Designing a nanobody against thiamin biosynthesis protein S

A site made largely of β-strands poses two chemical problems at once. Its exposed backbone needs hydrogen-bond partners in the right geometry, while its side chains, here a mixture of hydrophobic and charged groups, need neighbours that compensate for the water they lose. The target is thiamin biosynthesis protein S from Florideophyceae, possibly a single domain of it, and the binder is a nanobody. All structures and binding effects described here are computed, and none has been measured in a laboratory.

Target sequence: MTDQYLVIQINGKPFCCESSMSIEELLSYLNISIELNLIEYNREILSSSQLHHTFIKSNDQLEIITVVGGG

Starting nanobody: QVQLQESGGGLVQPGSSLRLSCAASGFTFSNSIMHWVRQAPGKGPEWVSSISSTGGTANYATSVKGRFSISRDNPSKTLYLQMNSLRPEDSAVYYCARTDPGMFIEELINEKYRGQGTQVTVSS

Predicted starting complex, target first:
Amino acid sequence: MTDQYLVIQINGKPFCCESSMSIEELLSYLNISIELNLIEYNREILSSSQLHHTFIKSNDQLEIITVVGGG
Amino acid sequence: QVQLQESGGGLVQPGSSLRLSCAASGFTFSNSIMHWVRQAPGKGPEWVSSISSTGGTANYATSVKGRFSISRDNPSKTLYLQMNSLRPEDSAVYYCARTDPGMFIEELINEKYRGQGTQVTVSS
Repeated sequence: MTDQYLVIQINGKPFCCESSMSIEELLSYLNISIELNLIEYNREILSSSQLHHTFIKSNDQLEIITVVGGG
Repeated sequence: QVQLQESGGGLVQPGSSLRLSCAASGFTFSNSIMHWVRQAPGKGPEWVSSISSTGGTANYATSVKGRFSISRDNPSKTLYLQMNSLRPEDSAVYYCARTDPGMFIEELINEKYRGQGTQVTVSS
């Protein structure tokens, strides 16, 4: 009875994913480096320690913000 | 052999309503999230709406929210899109699609994931 898949927004684009994924798993699937990107989840910046504790829900909004600069 | 057949399109005036249907076979419909995607001539694919496998959760593109309503009937393996207050910019071929997880929905315009489409034309 539980839905296996859900739709979220990633940088404003709809994305279909498994209902059991954490943010960390999602970023790994997308090949997104947490060292080079800030992760804003539902208008809240997530720390690296929060990523594997935070699980996606339908209609969640994820913004992946590339950090530019510095060497 | 996944098969999806869209129907219900037509030529209508602005402000009209249409109800699109999609008959599905060749997969377990009740386990699949389903989608409507549209494509106007000379434009890229545009996601319209999605509905969870149970029908309990629906998602809409901002451009259609409040005017379109997605629904499904799992026993009859049929997906629906009720389109109200139609506008000329809604004119497109509308495709019914199912997806595997791990995909951006705009990729569903690929023939592998969708039916043949049904033409909706809104013109005075």

Residues are numbered sequentially along each chain, without an antibody numbering scheme. Of the nanobody's three binding loops, CDR3 pairs with the backbone of target Pro14 and Cys16, CDR2 gathers around target Asp3, and CDR1 rests Ile33 against the strands. Each step makes one or two substitutions in the current lead, the best nanobody so far.

The first step puts arginine in place of Ser50, which grazes target Val7, and isoleucine in place of Ser52, which hydrogen-bonds to target Asp3. With this pair, the binder is predicted to bind far less tightly. No reliable binding pose emerges. Isoleucine cannot replace the serine's hydrogen bond, and arginine may bring charge too near a hydrophobic patch, but the two effects cannot be separated.

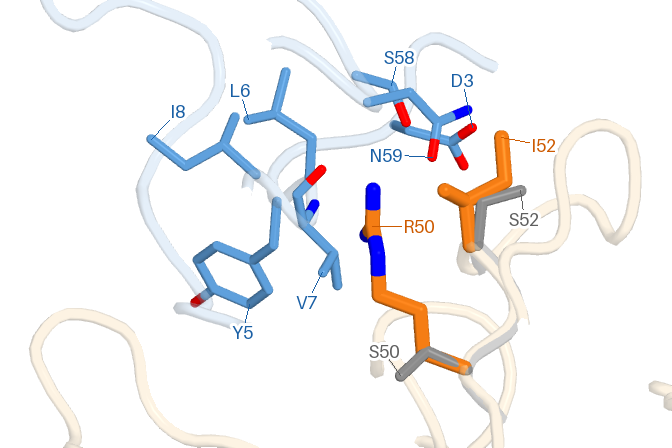
Arginine in place of Ser50 and isoleucine in place of Ser52, laid onto the earlier pose near target Asp3, Val7 and Asn59, with old side chains gray, new ones orange and target residues blue. The close-ups each come from a single predicted structure, whose polar contacts are dashed; only those that persist from model to model count as bonds in the text.

Next come leucine in place of His35 and isoleucine in place of Asp100, residues that only brush target Val7 and Cys16, respectively. Predicted binding after these substitutions is greatly reduced. The complex cannot be modelled with confidence, and such slight original contacts do not explain why. One or both polar residues may help shape the nanobody's own loops.

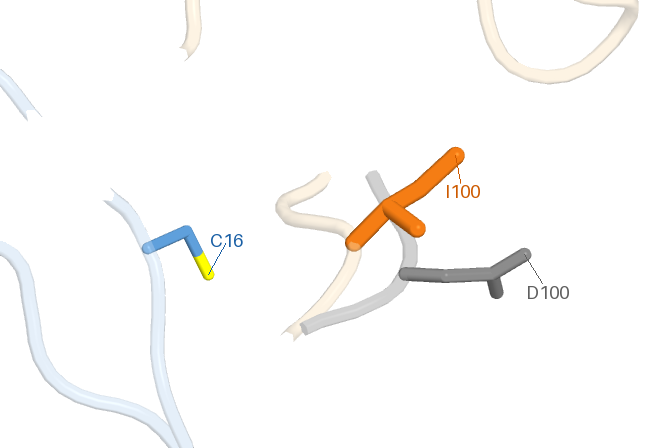
Isoleucine in place of Asp100, beside target Cys16.

The third step tries aspartate in place of Asn31, at the fringe of target Gln4 and Tyr5, and arginine in place of Ser52, a partner of target Asp3. Relative to the current lead, the variant is expected to bind about the same and is set aside. Arg52 forms a salt bridge with target Asp3 and hydrogen-bonds to the backbone there and at Tyr5, while Asp31 stays peripheral. The cost of ordering and dehydrating a long side chain may offset these bonds.

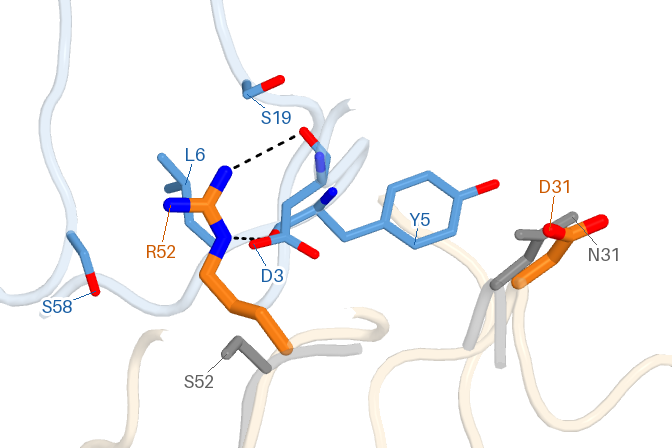
Arginine in place of Ser52 and aspartate in place of Asn31, with target Asp3, Tyr5 and Leu6.

Threonine in place of Ala58 alters a CDR2 residue that scarcely reaches target Asn59. With threonine, the modelled binder appears to hold the target just as tightly, and alanine stays. The contact remains marginal, so the added hydroxyl and methyl groups probably have little to engage.

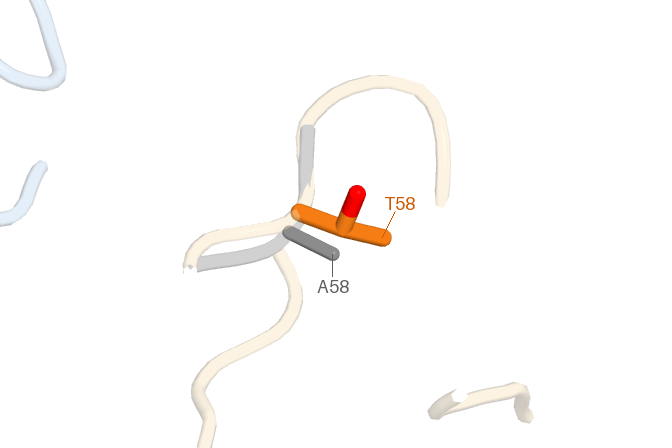
Threonine in place of Ala58, with no target residue close enough to be drawn.

The fifth step combines valine in place of Ile33, which lies against target Tyr5, Leu6 and Cys16, with alanine in place of Gly102, whose backbone bonds to target Cys16 and Tyr29. Computed binding is essentially unchanged, and neither is kept. Ala102 meets target Phe15, Cys17 and Tyr29, but Val33 retains only target Tyr5, and CDR2 loses hydrogen bonds. The gains and losses may cancel.

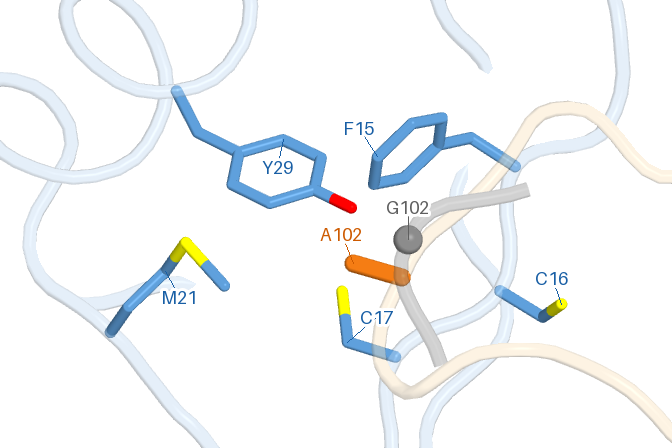
Alanine in place of Gly102, among target Phe15, Cys17 and Tyr29.

In CDR3, glutamate in place of Phe104 is paired with valine in place of Ile105. The phenylalanine rests on target Ile10, Lys13 and Phe15, and the isoleucine on target Val7 and Pro14. Relative to the current lead, the pair is predicted to bind far worse. No dependable pose is found, plausibly because adjacent hydrophobic contacts are disturbed together, one by charge and one by shortening.

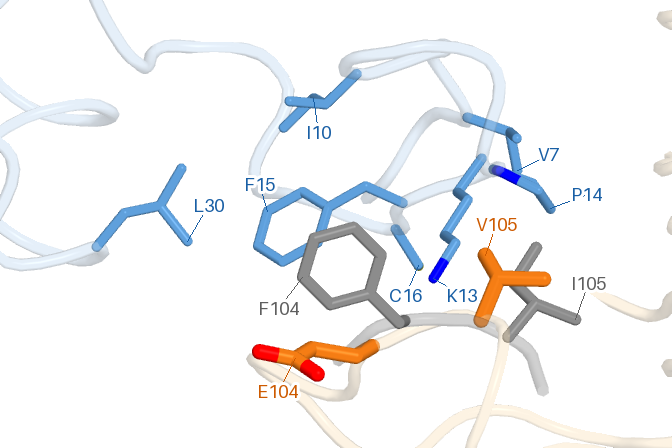
Glutamate in place of Phe104 and valine in place of Ile105, with target Val7, Ile10, Lys13, Pro14 and Phe15.

The seventh step puts phenylalanine in place of Pro101, which contacts target Tyr5, Cys17 and Glu18, and methionine in place of Phe104, over target Ile10, Lys13 and Phe15. With these substitutions, the binder is expected to bind much less tightly. Its position on the target becomes uncertain. Both new residues are hydrophobic, which suggests that shape or loop conformation also matters.

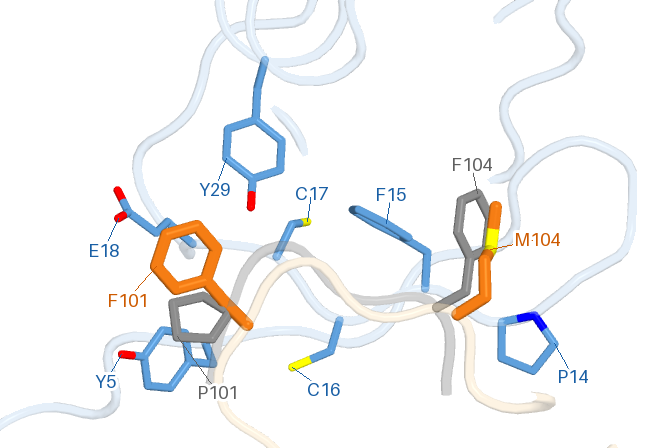
Phenylalanine in place of Pro101 and methionine in place of Phe104, near target Tyr5, Phe15 and Glu18.

Methionine in place of Gly102 adds a side chain where only the backbone engages target Cys16 and Tyr29. Predicted binding after this substitution improves, and the variant becomes the current lead. Met102 keeps both backbone bonds and settles against target Phe15, Cys17, Glu18, Met21 and Tyr29. Its flexible thioether chain probably fills a largely hydrophobic hollow that glycine leaves empty and alanine only begins to occupy.

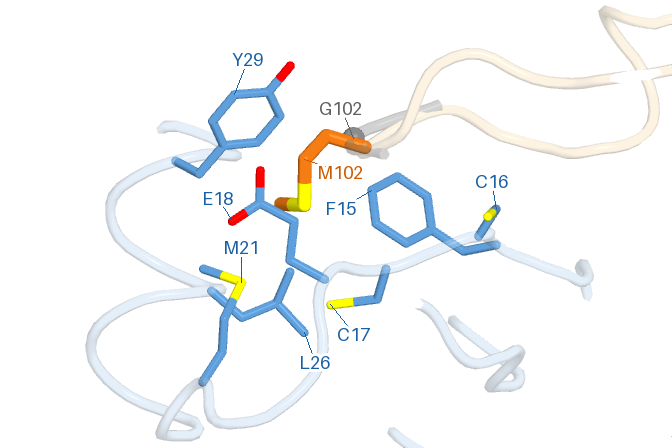
Methionine in place of Gly102, among target Phe15, Cys17, Glu18, Met21 and Tyr29.

The ninth step tests glutamate in place of Phe104 alone, removing the ring that meets target Ile10, Lys13 and Phe15. Relative to the current lead, it is predicted to bind far worse. Glu104 touches only target Phe15, and the salt bridge from binder Glu106 to target Lys13 disappears. Despite the nearby lysine, this patch seems to need nonpolar cover, which a carboxylate cannot supply.

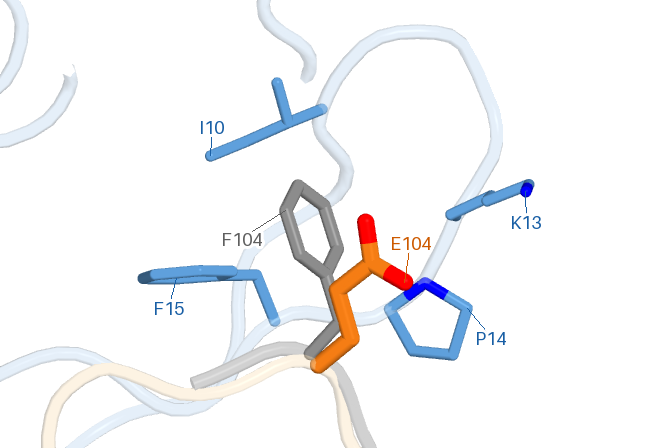
Glutamate in place of Phe104, beside target Ile10, Lys13 and Phe15.

Tyrosine in place of Ser53 changes a hydrogen-bond partner of target Asp3. With tyrosine, the binder is computed to bind about as tightly, so serine remains. The ring leans on target Asp3 instead of bonding to it, and binder Thr99 leaves target Cys16, in what appears to be a roughly even exchange.

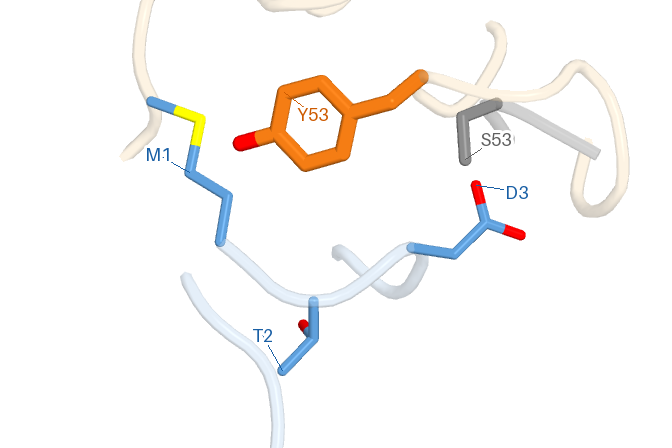
Tyrosine in place of Ser53, near target Met1, Thr2 and Asp3.

The eleventh step introduces serine in place of Thr54, another partner of target Asp3, and leucine in place of Ile105, which sits on target Val7 and Pro14. Modelled binding improves, and both are carried forward. Ser54 preserves the hydrogen bonds, while Leu105 keeps the old contacts and also reaches target Cys16. Branching farther from the backbone may suit this surface, although the gain cannot be assigned to leucine alone.

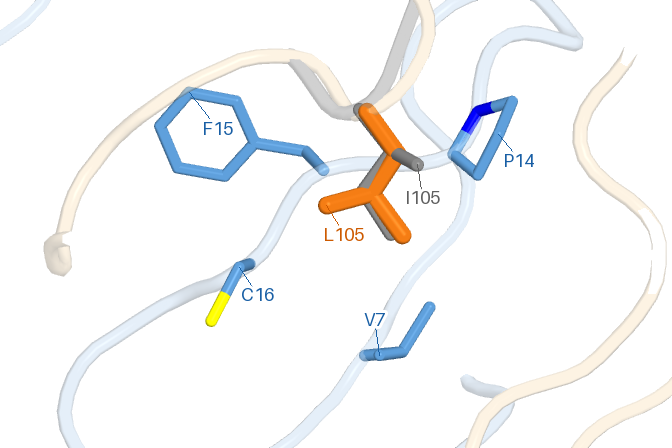
Leucine in place of Ile105, with target Val7, Pro14 and Cys16.

Phenylalanine in place of Met102, in the hollow by target Met21 and Tyr29, comes with isoleucine in place of Leu105, which spans target Val7, Pro14 and Cys16. Relative to the current lead, this variant is expected to bind far worse. Phe102 has the same neighbours as methionine but loses the backbone bond to target Tyr29, and Ile105 holds only target Pro14. A rigid ring may displace the loop, compounding any cost of losing leucine.

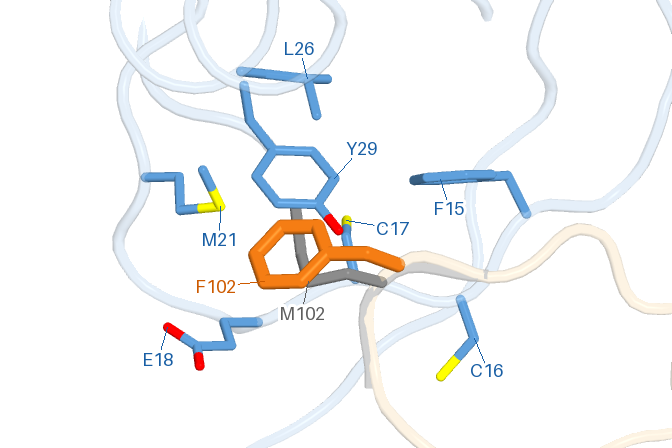
Phenylalanine in place of Met102, among target Phe15, Met21 and Tyr29.

The thirteenth step puts aspartate in place of Phe104 and asparagine in place of Leu105, which together cover target Val7, Ile10 and Lys13 through Cys16. With this pair, the binder is predicted to bind far less tightly. No credible pose remains, presumably because short polar side chains are costly to dehydrate and cover this nonpolar surface poorly.

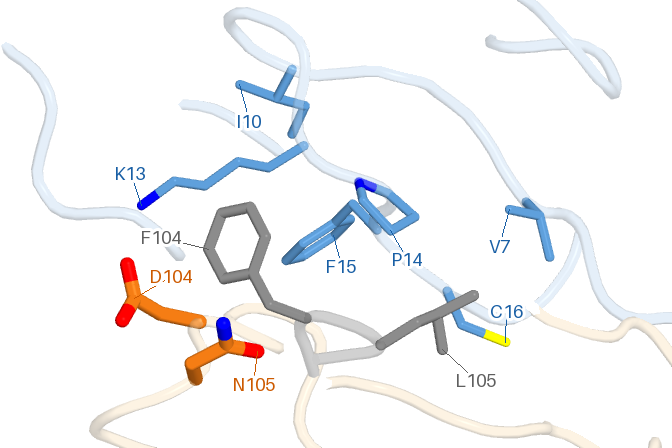
Aspartate in place of Phe104 and asparagine in place of Leu105, with target Val7, Ile10, Pro14 and Phe15.

Leucine in place of Ile33, a neighbour of target Tyr5, Leu6 and Cys16, is joined by glycine in place of Met103, whose backbone pairs with target Cys16. Computed binding after these substitutions falls sharply. Leu33 shifts to target Val7 and Cys16, and Gly103 keeps its bond, but binder Thr99, Met102 and Leu105 lose contacts with that cysteine. Glycine may loosen CDR3, or leucine may disturb the packing beside it.

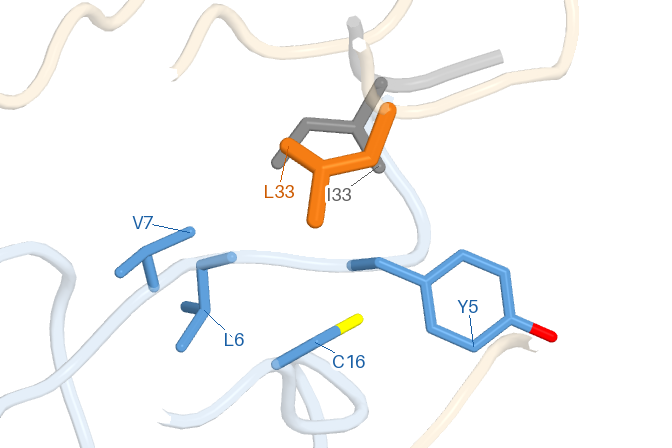
Leucine in place of Ile33, near target Tyr5, Leu6, Val7 and Cys16.

The fifteenth step brings arginine in place of Gly56, which has no persistent target contact, and glutamate in place of Pro101, now resting on target Tyr5 and Glu18. Relative to the current lead, the pair is predicted to bind better, and both are retained. Arg56 hydrogen-bonds to target Thr2 and forms a salt bridge with target Asp3. Glu101 makes only glancing contacts, while the binder backbone gains a bond from Asp100 to target Tyr5 and loses one from Met102 to target Cys16. The new charge pair is a plausible cause, though the adjustment of CDR3 may contribute.

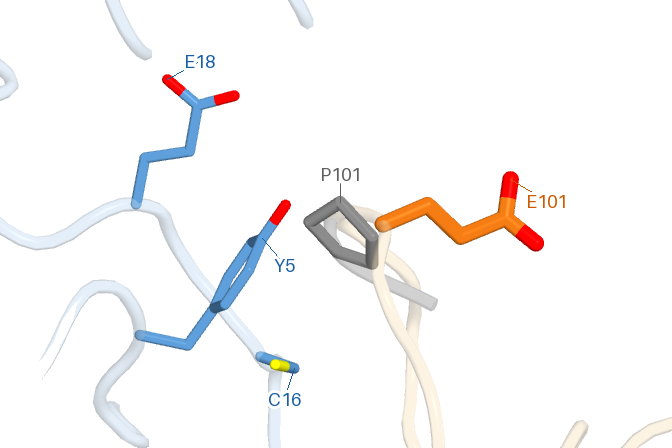
Glutamate in place of Pro101, with target Tyr5, Cys16 and Glu18.

Lysine in place of Thr57 changes a residue that skims target Ser58. With lysine, the modelled binder appears to bind just as tightly, and the substitution is dropped. Lys57 stays at the margin, while nearby CDR2 residues gain one hydrogen bond and lose another. A positive charge without an acidic partner probably adds little.

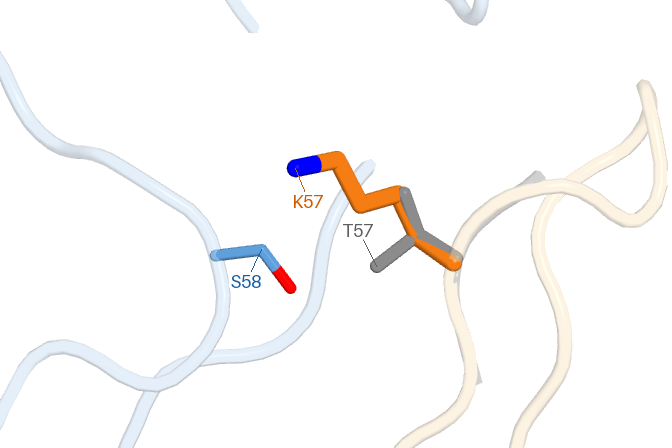
Lysine in place of Thr57, beside target Ser58.

The seventeenth step pairs valine in place of Ser50, just within reach of target Val7, with tyrosine in place of Leu105, now against target Val7, Pro14, Phe15 and Cys16. Predicted binding is greatly reduced. Val50 meets target Val7, but Tyr105 lies against target Lys13 and Pro14, giving up leucine's other neighbours, and binder Ser52 loses its bond to target Asp3. The ring may be too large for the space that leucine occupies.

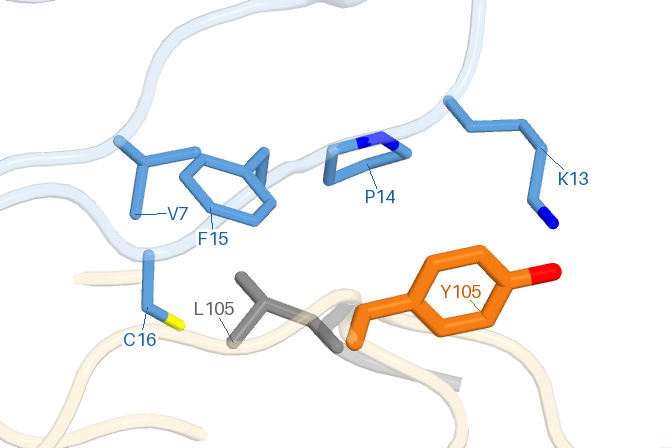
Tyrosine in place of Leu105, near target Val7, Lys13 and Pro14.

Proline in place of Met102 and valine in place of Leu105 shorten the side chains that reach target Met21 and Val7, respectively. Relative to the current lead, the variant is expected to bind worse. Pro102 lacks methionine's contacts with target Cys17 and Met21, and Val105 lacks leucine's with target Val7 and Cys16. Incomplete filling of one or both sites is the likely cost.

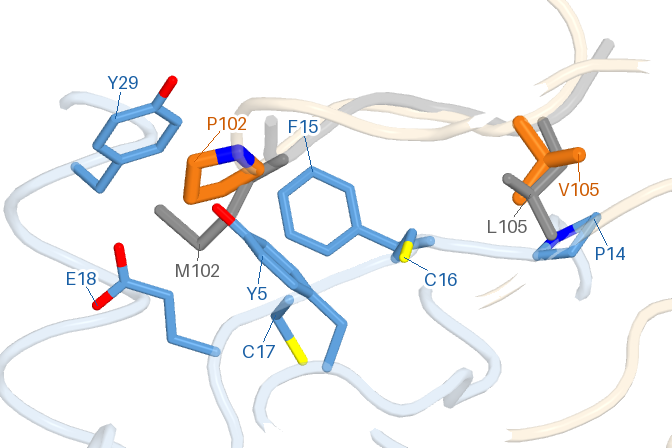
Proline in place of Met102 and valine in place of Leu105, with target Pro14, Phe15, Glu18 and Tyr29.

The nineteenth step puts tryptophan in place of Ser50, at the edge of target Val7, and tyrosine in place of Phe104, over target Ile10, Lys13 and Phe15. With both, the binder is predicted to bind about as tightly, and the current lead stands. Trp50 spreads over target Leu6, Val7, Ser58 and Asn59, hydrogen-bonding to the last. Tyr104 loses target Ile10, however, and binder Ser52 loses target Asp3, so the new packing may merely repay these losses.

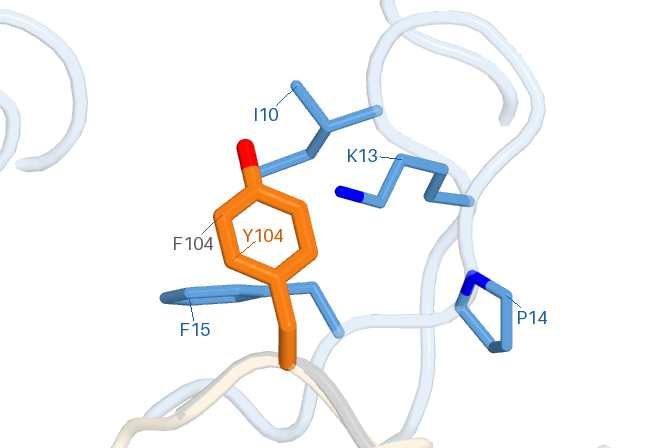
Tyrosine in place of Phe104, beside target Ile10, Lys13 and Phe15.

The best design overall is the lead from the fifteenth step, which carries Ser54, Arg56, Glu101, Met102 and Leu105. It is predicted to bind far better than the starting nanobody, and its interface is modelled with confidence.

Final nanobody: QVQLQESGGGLVQPGSSLRLSCAASGFTFSNSIMHWVRQAPGKGPEWVSSISSSGRTANYATSVKGRFSISRDNPSKTLYLQMNSLRPEDSAVYYCARTDEMMFLEELINEKYRGQGTQVTVSS

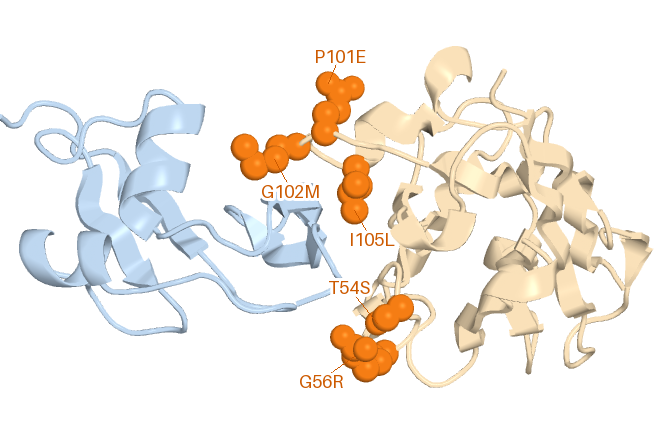
The whole final complex, with the target pale blue, the binder pale orange and the side chains that differ from the start as orange spheres.

The predictions favor a binder whose CDR3 pairs with the backbone of target Pro14 and Cys16 and places closely fitting hydrophobic side chains around them. Methionine at binder position 102, reaching target Met21 and Tyr29, is the only gain traced to a single substitution. Position 104 appears to need an aromatic ring over target Lys13 and Phe15, with phenylalanine also reaching target Ile10. Leucine is favored at position 105, over target Val7, Pro14 and Cys16, with binder Ile33 covering the adjoining surface. Around target Asp3, the favored chemistry is polar, with small hydrogen-bond donors at binder positions 52 to 54 and arginine at 56, the last introduced only together with Glu101.

The clearest thing to avoid is an acidic residue at position 104. Paired substitutions also argue, less directly, against smaller, polar or aromatic residues at 105, phenylalanine or proline at 102, glycine at 103 with leucine at 33, and hydrophobic replacement of both His35 and Asp100. The changes tried at peripheral positions 57 and 58 leave predicted binding about where it was, and new contacts elsewhere seem to offer little when they displace existing ones.